# Mutating an antibody against a Tardiphaga DUF6894 protein

The surface this antibody Fv covers is a set of strands and neighboring loops, where acidic side chains lie among nonpolar and aromatic ones. It belongs to a DUF6894 domain-containing protein from an unclassified Tardiphaga.

Target, possibly one domain of the protein: MPLFYFHLVAARATVLDEDGIRLADREKALAYARDLMDELARSVKTTGSVIVVENDDDGEMFEVPPLGPSH

Starting design: VH: EVQLVESGGGLVQPGGSLRLSCEASEINIGLSLMNWVRQAPGKGLEWVSIILSSSLINYADSVKGRFTISRDNSKNTMYLQMNSLRAEDTAVYYCARTNMRTSKIFWGQGTLVTVSS VL: QSVLTQPPSVSAAPGQKVTISCSGSSSNSADRRISWYQQLPGTAPKLLIYDNNKRQSGIPDRFSGSKSGTSATLGITGLQTGDEADYYCGTGDFDNLRLVFGGGTKLTVL

Co-folded model of the target and the binder:
Amino acid sequence: MPLFYFHLVAARATVLDEDGIRLADREKALAYARDLMDELARSVKTTGSVIVVENDDDGEMFEVPPLGPSH
Amino acid sequence: EVQLVESGGGLVQPGGSLRLSCEASEINIGLSLMNWVRQAPGKGLEWVSIILSSSLINYADSVKGRFTISRDNSKNTMYLQMNSLRAEDTAVYYCARTNMRTSKIFWGQGTLVTVSS
Amino acid sequence: QSVLTQPPSVSAAPGQKVTISCSGSSSNSADRRISWYQQLPGTAPKLLIYDNNKRQSGIPDRFSGSKSGTSATLGITGLQTGDEADYYCGTGDFDNLRLVFGGGTKLTVL
């Protein structure tokens, strides 16, 4: 299973995921990232934050935009 | 094998415009953290611009308002639109793919831009 | 981009060892990963080392990297005349969504 990293990119701050999680495919990685965004939105209001998903196999990265008022 | 091929360099007068292209093969440019980096003759490497998405774009202060980074994912191509060119913009321009976690940079071969009367 | 400081030049004889330093100036430099590039005259930069100490595929093991705190080092052993080049360190300053490079070090093999 591919190893995916979930990086938090916010204004003036980036938190890199150093551990990663093995998930079956991109669809699973997207679902995981959206659950993380939901969790962040409930616990801390983060304006302009996105999650950047990295696939370790090929170095591909894609942005998961914020949900609700924090975008 | 992964390749980044720059084109569109040439001789242009001060105040002129030029569009650089970077065509990628065996990687998806729309799923890549991409940069332009330039090197003036006899000088060091200078970061110019970065793109991952429409909301994740930045520019060096020296080019803000004059240069625009963009991409066309259907052509697997990144662009640098350069307007209001100055002699100081004379450089070899490199297309570069970067990994956020490791700082690994993969370089194209460069295209020369000369801004001169 | 003046955040990374390299010596302007270093030199040594064939077969010897050199080190090239790359020093960050901000407290955030300690957490950033350093990469190293070789630039032969008239060519594009070539990746040697990434993630502080990982060697790119195809690079001989006489090239090595290390990092301690805000300071990184490229080591080259068994110097060859073909190693004469400019060497750059670089990093991602992704808090500010940019790349930063050292000023470069000219290696002369005498």

Every structure and outcome here comes from computation, not measurement. Numbering is sequential along each chain. Antibody residues are marked heavy-chain or light-chain; unmarked residues are the target's.

## Step 1: heavy-chain L31H and light-chain F94W

Q: Heavy-chain Leu31 in CDR-H1 rests against Glu60 and pairs backbones with Met61. Light-chain Phe94 in CDR-L3 contacts Thr14. What do histidine and tryptophan do in their places?

A: They are predicted to stabilize the complex, and both enter the running best. The old contacts persist, while the histidine adds packing against Phe62 and hydrogen bonds to Arg26 and Glu60. Its polar ring may suit this mixed patch, though neither mutation is tested alone.

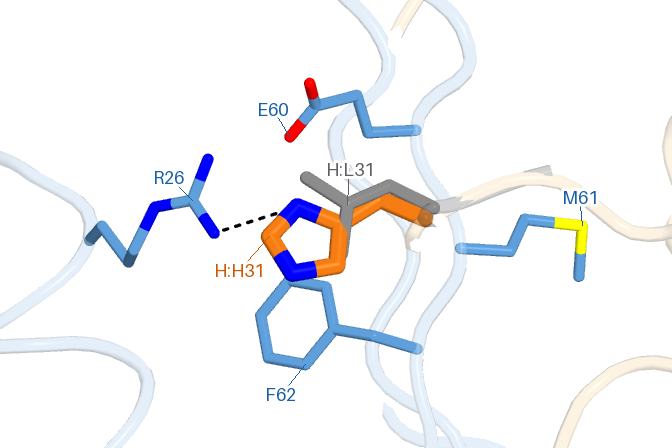
Heavy-chain L31H, old side chain gray and new orange, with target Arg26, Glu60, Met61 and Phe62 in blue. Each close-up shows one of several predicted models, with close polar atoms joined by dashes; a bond that most other predictions lack is treated as absent in the text.

## Step 2: heavy-chain L52P and light-chain N96F

Q: Heavy-chain Leu52 in CDR-H2 lies against Val52 and Met61, and light-chain Asn96 in CDR-L3 hydrogen-bonds to Arg12. How do proline and phenylalanine fare?

A: Strong destabilization is predicted, so neither is kept. No reliable binding arrangement emerges. Proline may distort its loop, and phenylalanine cannot make the asparagine's side-chain hydrogen bonds.

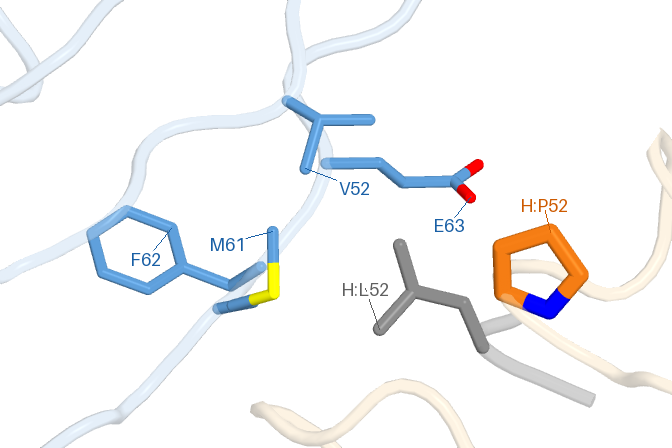
Heavy-chain L52P with target Val52, Met61, Phe62 and Glu63.

## Step 3: heavy-chain T98F

Q: Heavy-chain Thr98 in CDR-H3 only grazes Met61. What if it becomes phenylalanine?

A: The mutation is predicted to destabilize the complex greatly and is dropped. The antibody's placement becomes uncertain, perhaps because the bulky ring disturbs CDR-H3.

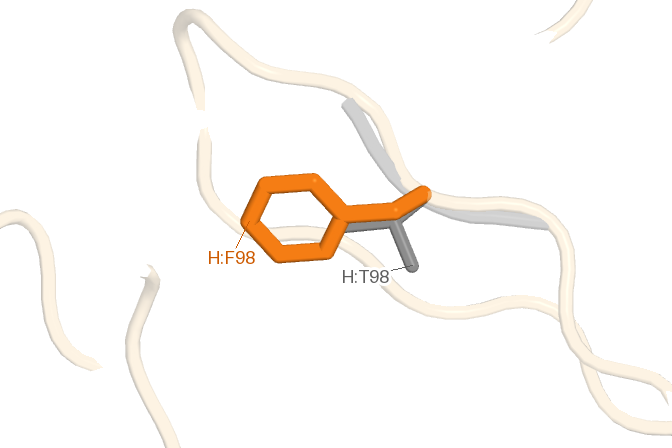
Heavy-chain T98F, with no target residue near enough to draw.

## Step 4: heavy-chain N99Q

Q: Heavy-chain Asn99 in CDR-H3 hydrogen-bonds to Glu54. What follows from lengthening it to glutamine?

A: It is predicted to stabilize the complex and joins the running best. Glutamine gives up that bond and settles against Gly59, while heavy-chain Arg101 trades its Asp56 salt bridge for a hydrogen bond to the Glu18 backbone. These exchanges do not clearly explain the gain.

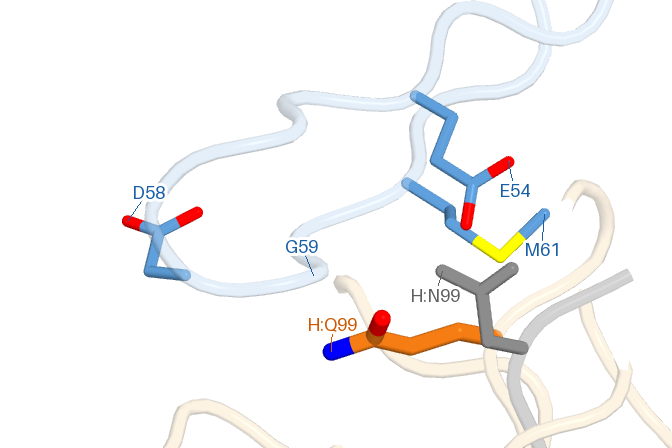
Heavy-chain N99Q with target Glu54, Asp58, Gly59 and Met61.

## Step 5: heavy-chain H31R and light-chain W94F

Q: Heavy-chain His31 sits against Glu60 and Phe62, and light-chain Trp94 now touches Thr14 and Leu16. What happens with arginine at the first and phenylalanine restored at the second?

A: The pair is predicted to destabilize the complex and is discarded. Arginine forms a salt bridge with Glu60 but leaves Phe62 and approaches the positive Arg26, while phenylalanine loses Leu16. Repulsion or lost packing could be responsible.

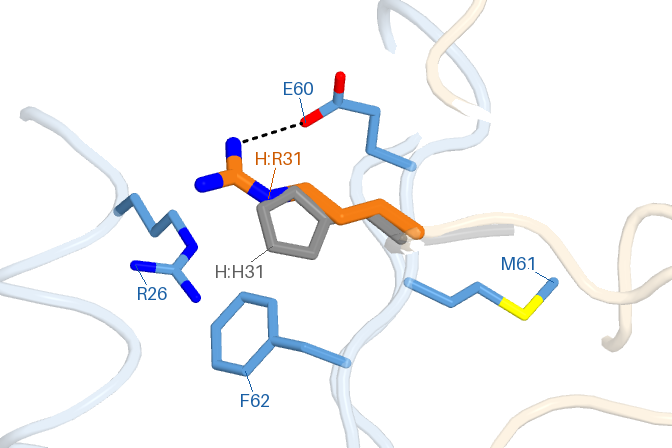
Heavy-chain H31R with target Arg26, Glu60, Met61 and Phe62.

## Step 6: heavy-chain S55H and R101K

Q: Heavy-chain Ser55 in CDR-H2 hydrogen-bonds to Glu63. Heavy-chain Arg101 in CDR-H3 contacts Tyr5, forms a salt bridge with Glu18 and bonds to Glu54 through its backbone. How do histidine and lysine compare?

A: Predicted stability is about the same, so the running best stands. Histidine retains the Glu63 bond. Lysine loses the bond to the Glu18 backbone but keeps the salt bridge and touches His7, suggesting that either long, positive side chain can serve.

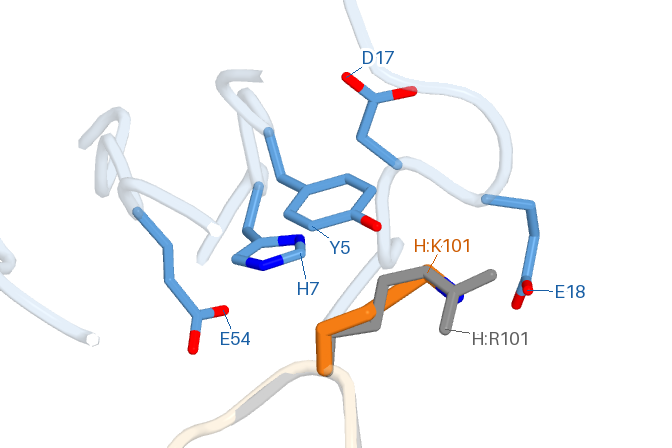
Heavy-chain R101K with target Tyr5, His7, Glu18 and Glu54.

## Step 7: heavy-chain R101A

Q: What if heavy-chain Arg101, which engages Tyr5, Glu18 and Glu54, is shortened to alanine?

A: This is predicted to destabilize the complex severely, and arginine stays. Alanine retains the Tyr5 and Glu54 contacts but loses Glu18, and the antibody shifts. Given the lysine result, the missing charge pair is a likely cause.

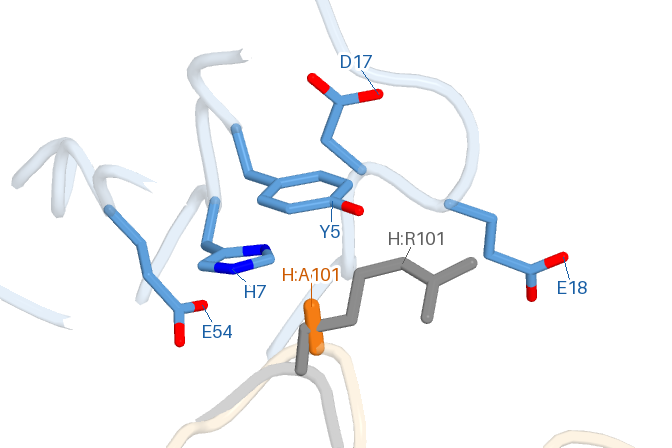
Heavy-chain R101A with target Tyr5, His7, Glu18 and Glu54.

## Step 8: heavy-chain L33Q

Q: Heavy-chain Leu33 in CDR-H1 leans on Met61. How does glutamine do there?

A: A large predicted destabilization rules it out. Glutamine still reaches Met61, but a polar amide is probably a poor partner for that nonpolar side chain. Heavy-chain Arg101 also loses its bond to the Glu18 backbone.

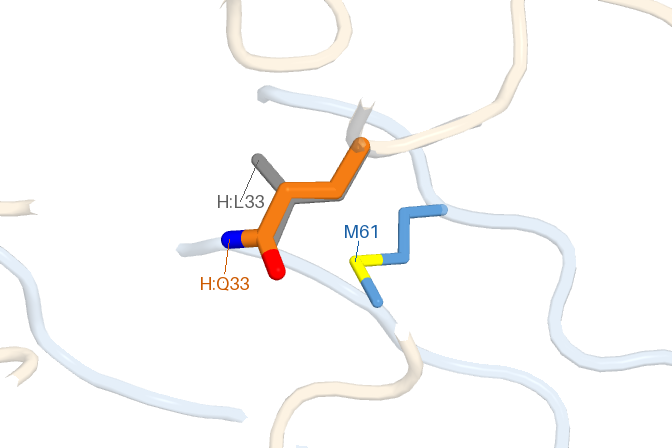
Heavy-chain L33Q with target Met61.

## Step 9: heavy-chain T102R

Q: Heavy-chain Thr102 in CDR-H3 has no consistent contact with the target. What does arginine change?

A: Arginine is predicted to stabilize the complex and is carried forward. It hydrogen-bonds to Tyr5 and lies against Asp56, forming a salt bridge. Its length and charge apparently recover an acidic partner lost in step 4.

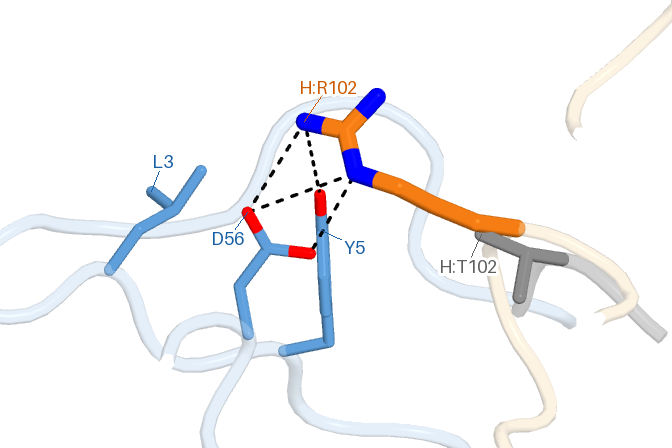
Heavy-chain T102R with target Leu3, Tyr5 and Asp56.

## Step 10: heavy-chain R101P and light-chain D95S

Q: Heavy-chain Arg101 holds Tyr5, Glu18 and Glu54. Light-chain Asp95 in CDR-L3 touches Ala13 and bonds to the Thr14 backbone. What comes of proline and serine?

A: Together they are predicted to destabilize the complex sharply, and both are dropped. Proline meets Tyr5, His7 and Leu16 but has no charge for Glu18 and no backbone NH for Glu54. Serine merely brushes Arg12 through Thr14. Both sets of losses may contribute.

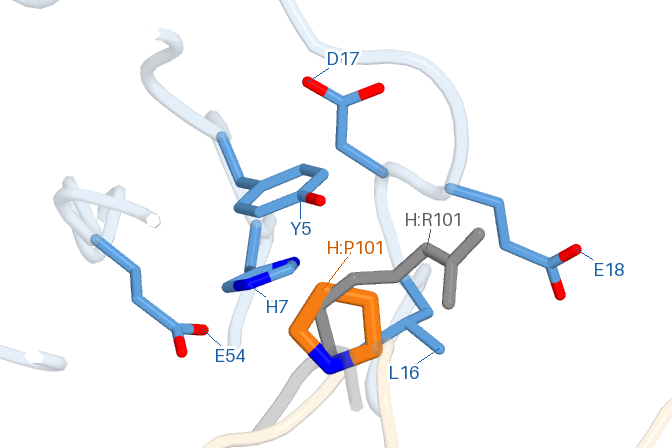
Heavy-chain R101P with target Tyr5, His7, Leu16, Glu18 and Glu54.

## Step 11: light-chain R33Y and D95E

Q: Light-chain Arg33 in CDR-L1 forms a salt bridge with Glu18, and light-chain Asp95 contacts Ala13 and Thr14. What if they become tyrosine and glutamate?

A: Destabilization is predicted, leaving the running best unchanged. Tyrosine touches Leu16 and hydrogen-bonds to Glu18, while glutamate loses the Thr14 bond. Glu18 also loses its salt bridge with heavy-chain Arg101, so poorer charge pairing may be part of the cost.

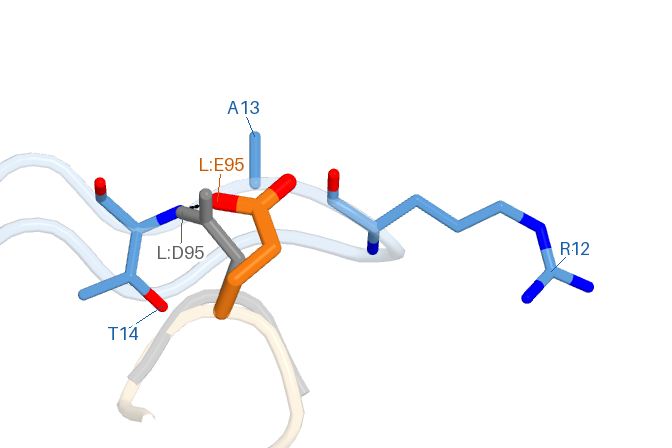
Light-chain D95E with target Arg12, Ala13 and Thr14.

## Step 12: heavy-chain S32R

Q: Heavy-chain Ser32 in CDR-H1 scarcely reaches Met61. What is the effect of arginine?

A: It is predicted to destabilize the complex and is set aside. Arginine gains a salt bridge with Asp58 and contacts Gly59 and Glu60. However, heavy-chain His31 loses its Glu60 packing, heavy-chain Leu56 leaves Val50, and heavy-chain Arg97 loses its Gly59 hydrogen bond. These losses may outweigh the gains.

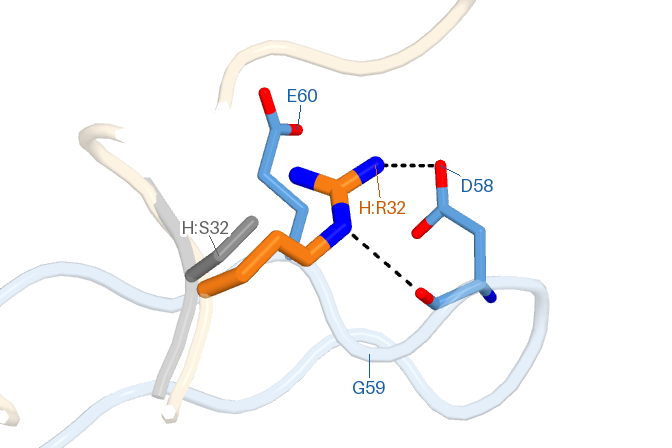
Heavy-chain S32R with target Asp58, Gly59 and Glu60.

## Step 13: heavy-chain S32D

Q: What if heavy-chain Ser32, at the fringe of Met61, becomes aspartate?

A: The complex is again predicted to be destabilized, so serine remains. Aspartate only skims Gly59 and Glu60, while heavy-chain Leu56 and Arg97 lose Val50 and Gly59, respectively. Either charge seems to unsettle existing contacts.

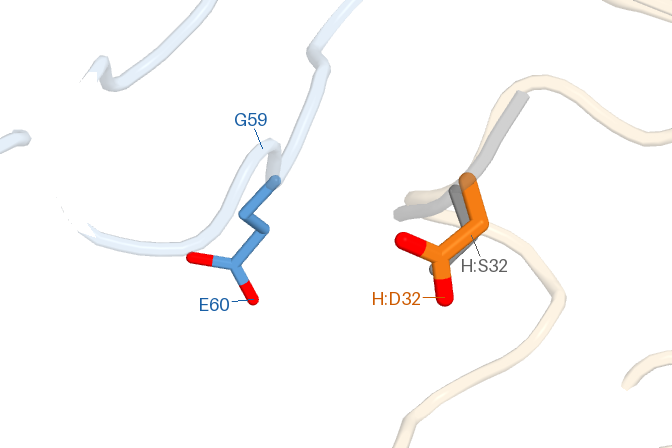
Heavy-chain S32D with target Gly59 and Glu60.

## Step 14: heavy-chain M100H and R101A

Q: Heavy-chain Met100 in CDR-H3 nestles against His7 and Met61, and heavy-chain Arg101 engages Tyr5 and Glu18. How do histidine and alanine perform?

A: They are predicted to destabilize the complex greatly and are not kept. Both backbone bonds to Glu54 survive, but the methionine's packing and the arginine's Glu18 contacts vanish. Alanine alone is already very costly, so histidine's share is unclear.

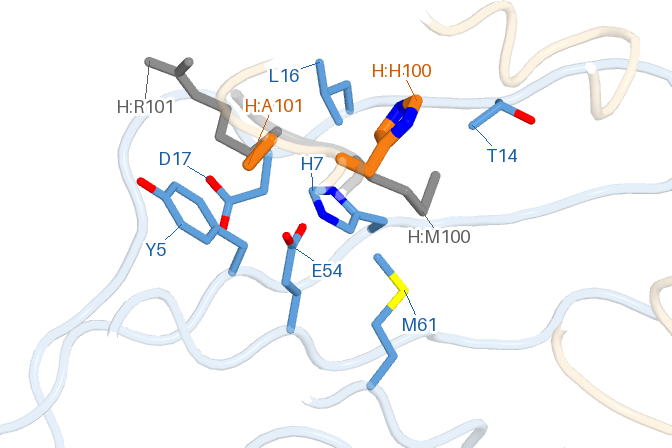
Heavy-chain M100H and R101A with target Tyr5, His7, Glu54 and Met61.

## Step 15: heavy-chain S53D

Q: Heavy-chain Ser53 in CDR-H2 touches Glu63 and hydrogen-bonds to it. What does aspartate do?

A: Predicted stability hardly moves, and serine is retained. Aspartate still touches Glu63 but loses the bond and brings like charges together. The contacts do not explain this tolerance.

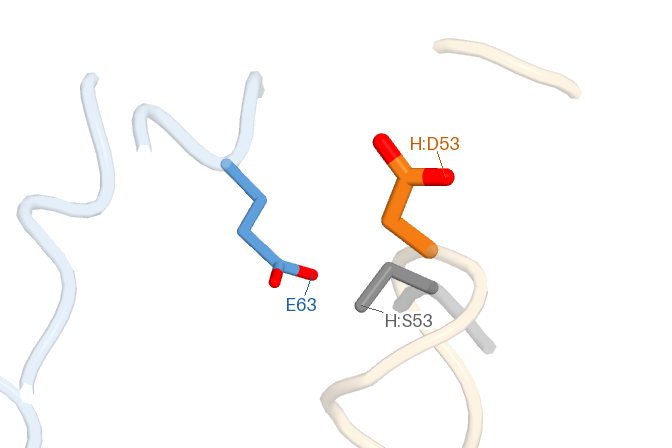
Heavy-chain S53D with target Glu63.

## The final design

The best design comes from step 9 and combines heavy-chain L31H, N99Q and T102R with light-chain F94W. Its complex is predicted to be far more stable than the starting one, with a confidently modelled interface.

Final design: VH: EVQLVESGGGLVQPGGSLRLSCEASEINIGHSLMNWVRQAPGKGLEWVSIILSSSLINYADSVKGRFTISRDNSKNTMYLQMNSLRAEDTAVYYCARTQMRRSKIFWGQGTLVTVSS VL: QSVLTQPPSVSAAPGQKVTISCSGSSSNSADRRISWYQQLPGTAPKLLIYDNNKRQSGIPDRFSGSKSGTSATLGITGLQTGDEADYYCGTGDWDNLRLVFGGGTKLTVL

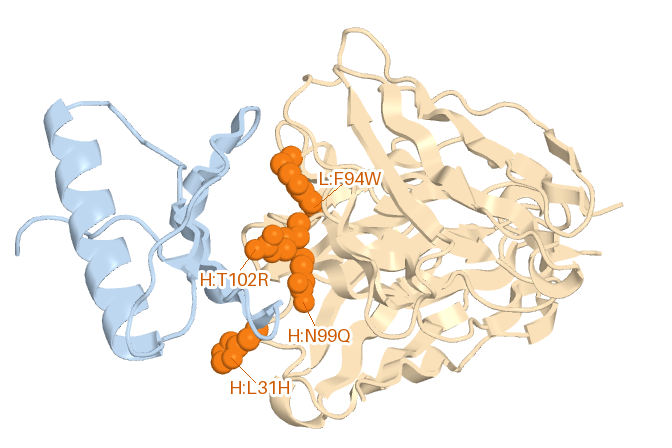
The final complex, target pale blue and antibody pale orange, with side chains that differ from the start as orange spheres.

## What this target wants

The predictions favor long, positive side chains at heavy-chain 101 and 102, facing Glu18 and Asp56, probably supported by light-chain Arg33. They favor nonpolar cover for Met61 from heavy-chain Leu33, with heavy-chain Met100 and Leu52 plausibly extending the packing. Heavy-chain Gln99 is preferred to asparagine, and heavy-chain His31 and light-chain Trp94 are favored as a pair. Heavy-chain Arg97 and light-chain Asp95 supply hydrogen bonds to the target's backbone, while heavy-chain 53 and 55, beside Glu63, appear to tolerate other polar residues.

The predictions argue against removing the charge at heavy-chain 101, adding charge at heavy-chain 32, or placing an amide at heavy-chain 33 or a bulky ring at heavy-chain 98. Prolines at heavy-chain 52 and 101 and a positive charge near Arg26 also look risky, though each is tested only alongside another mutation.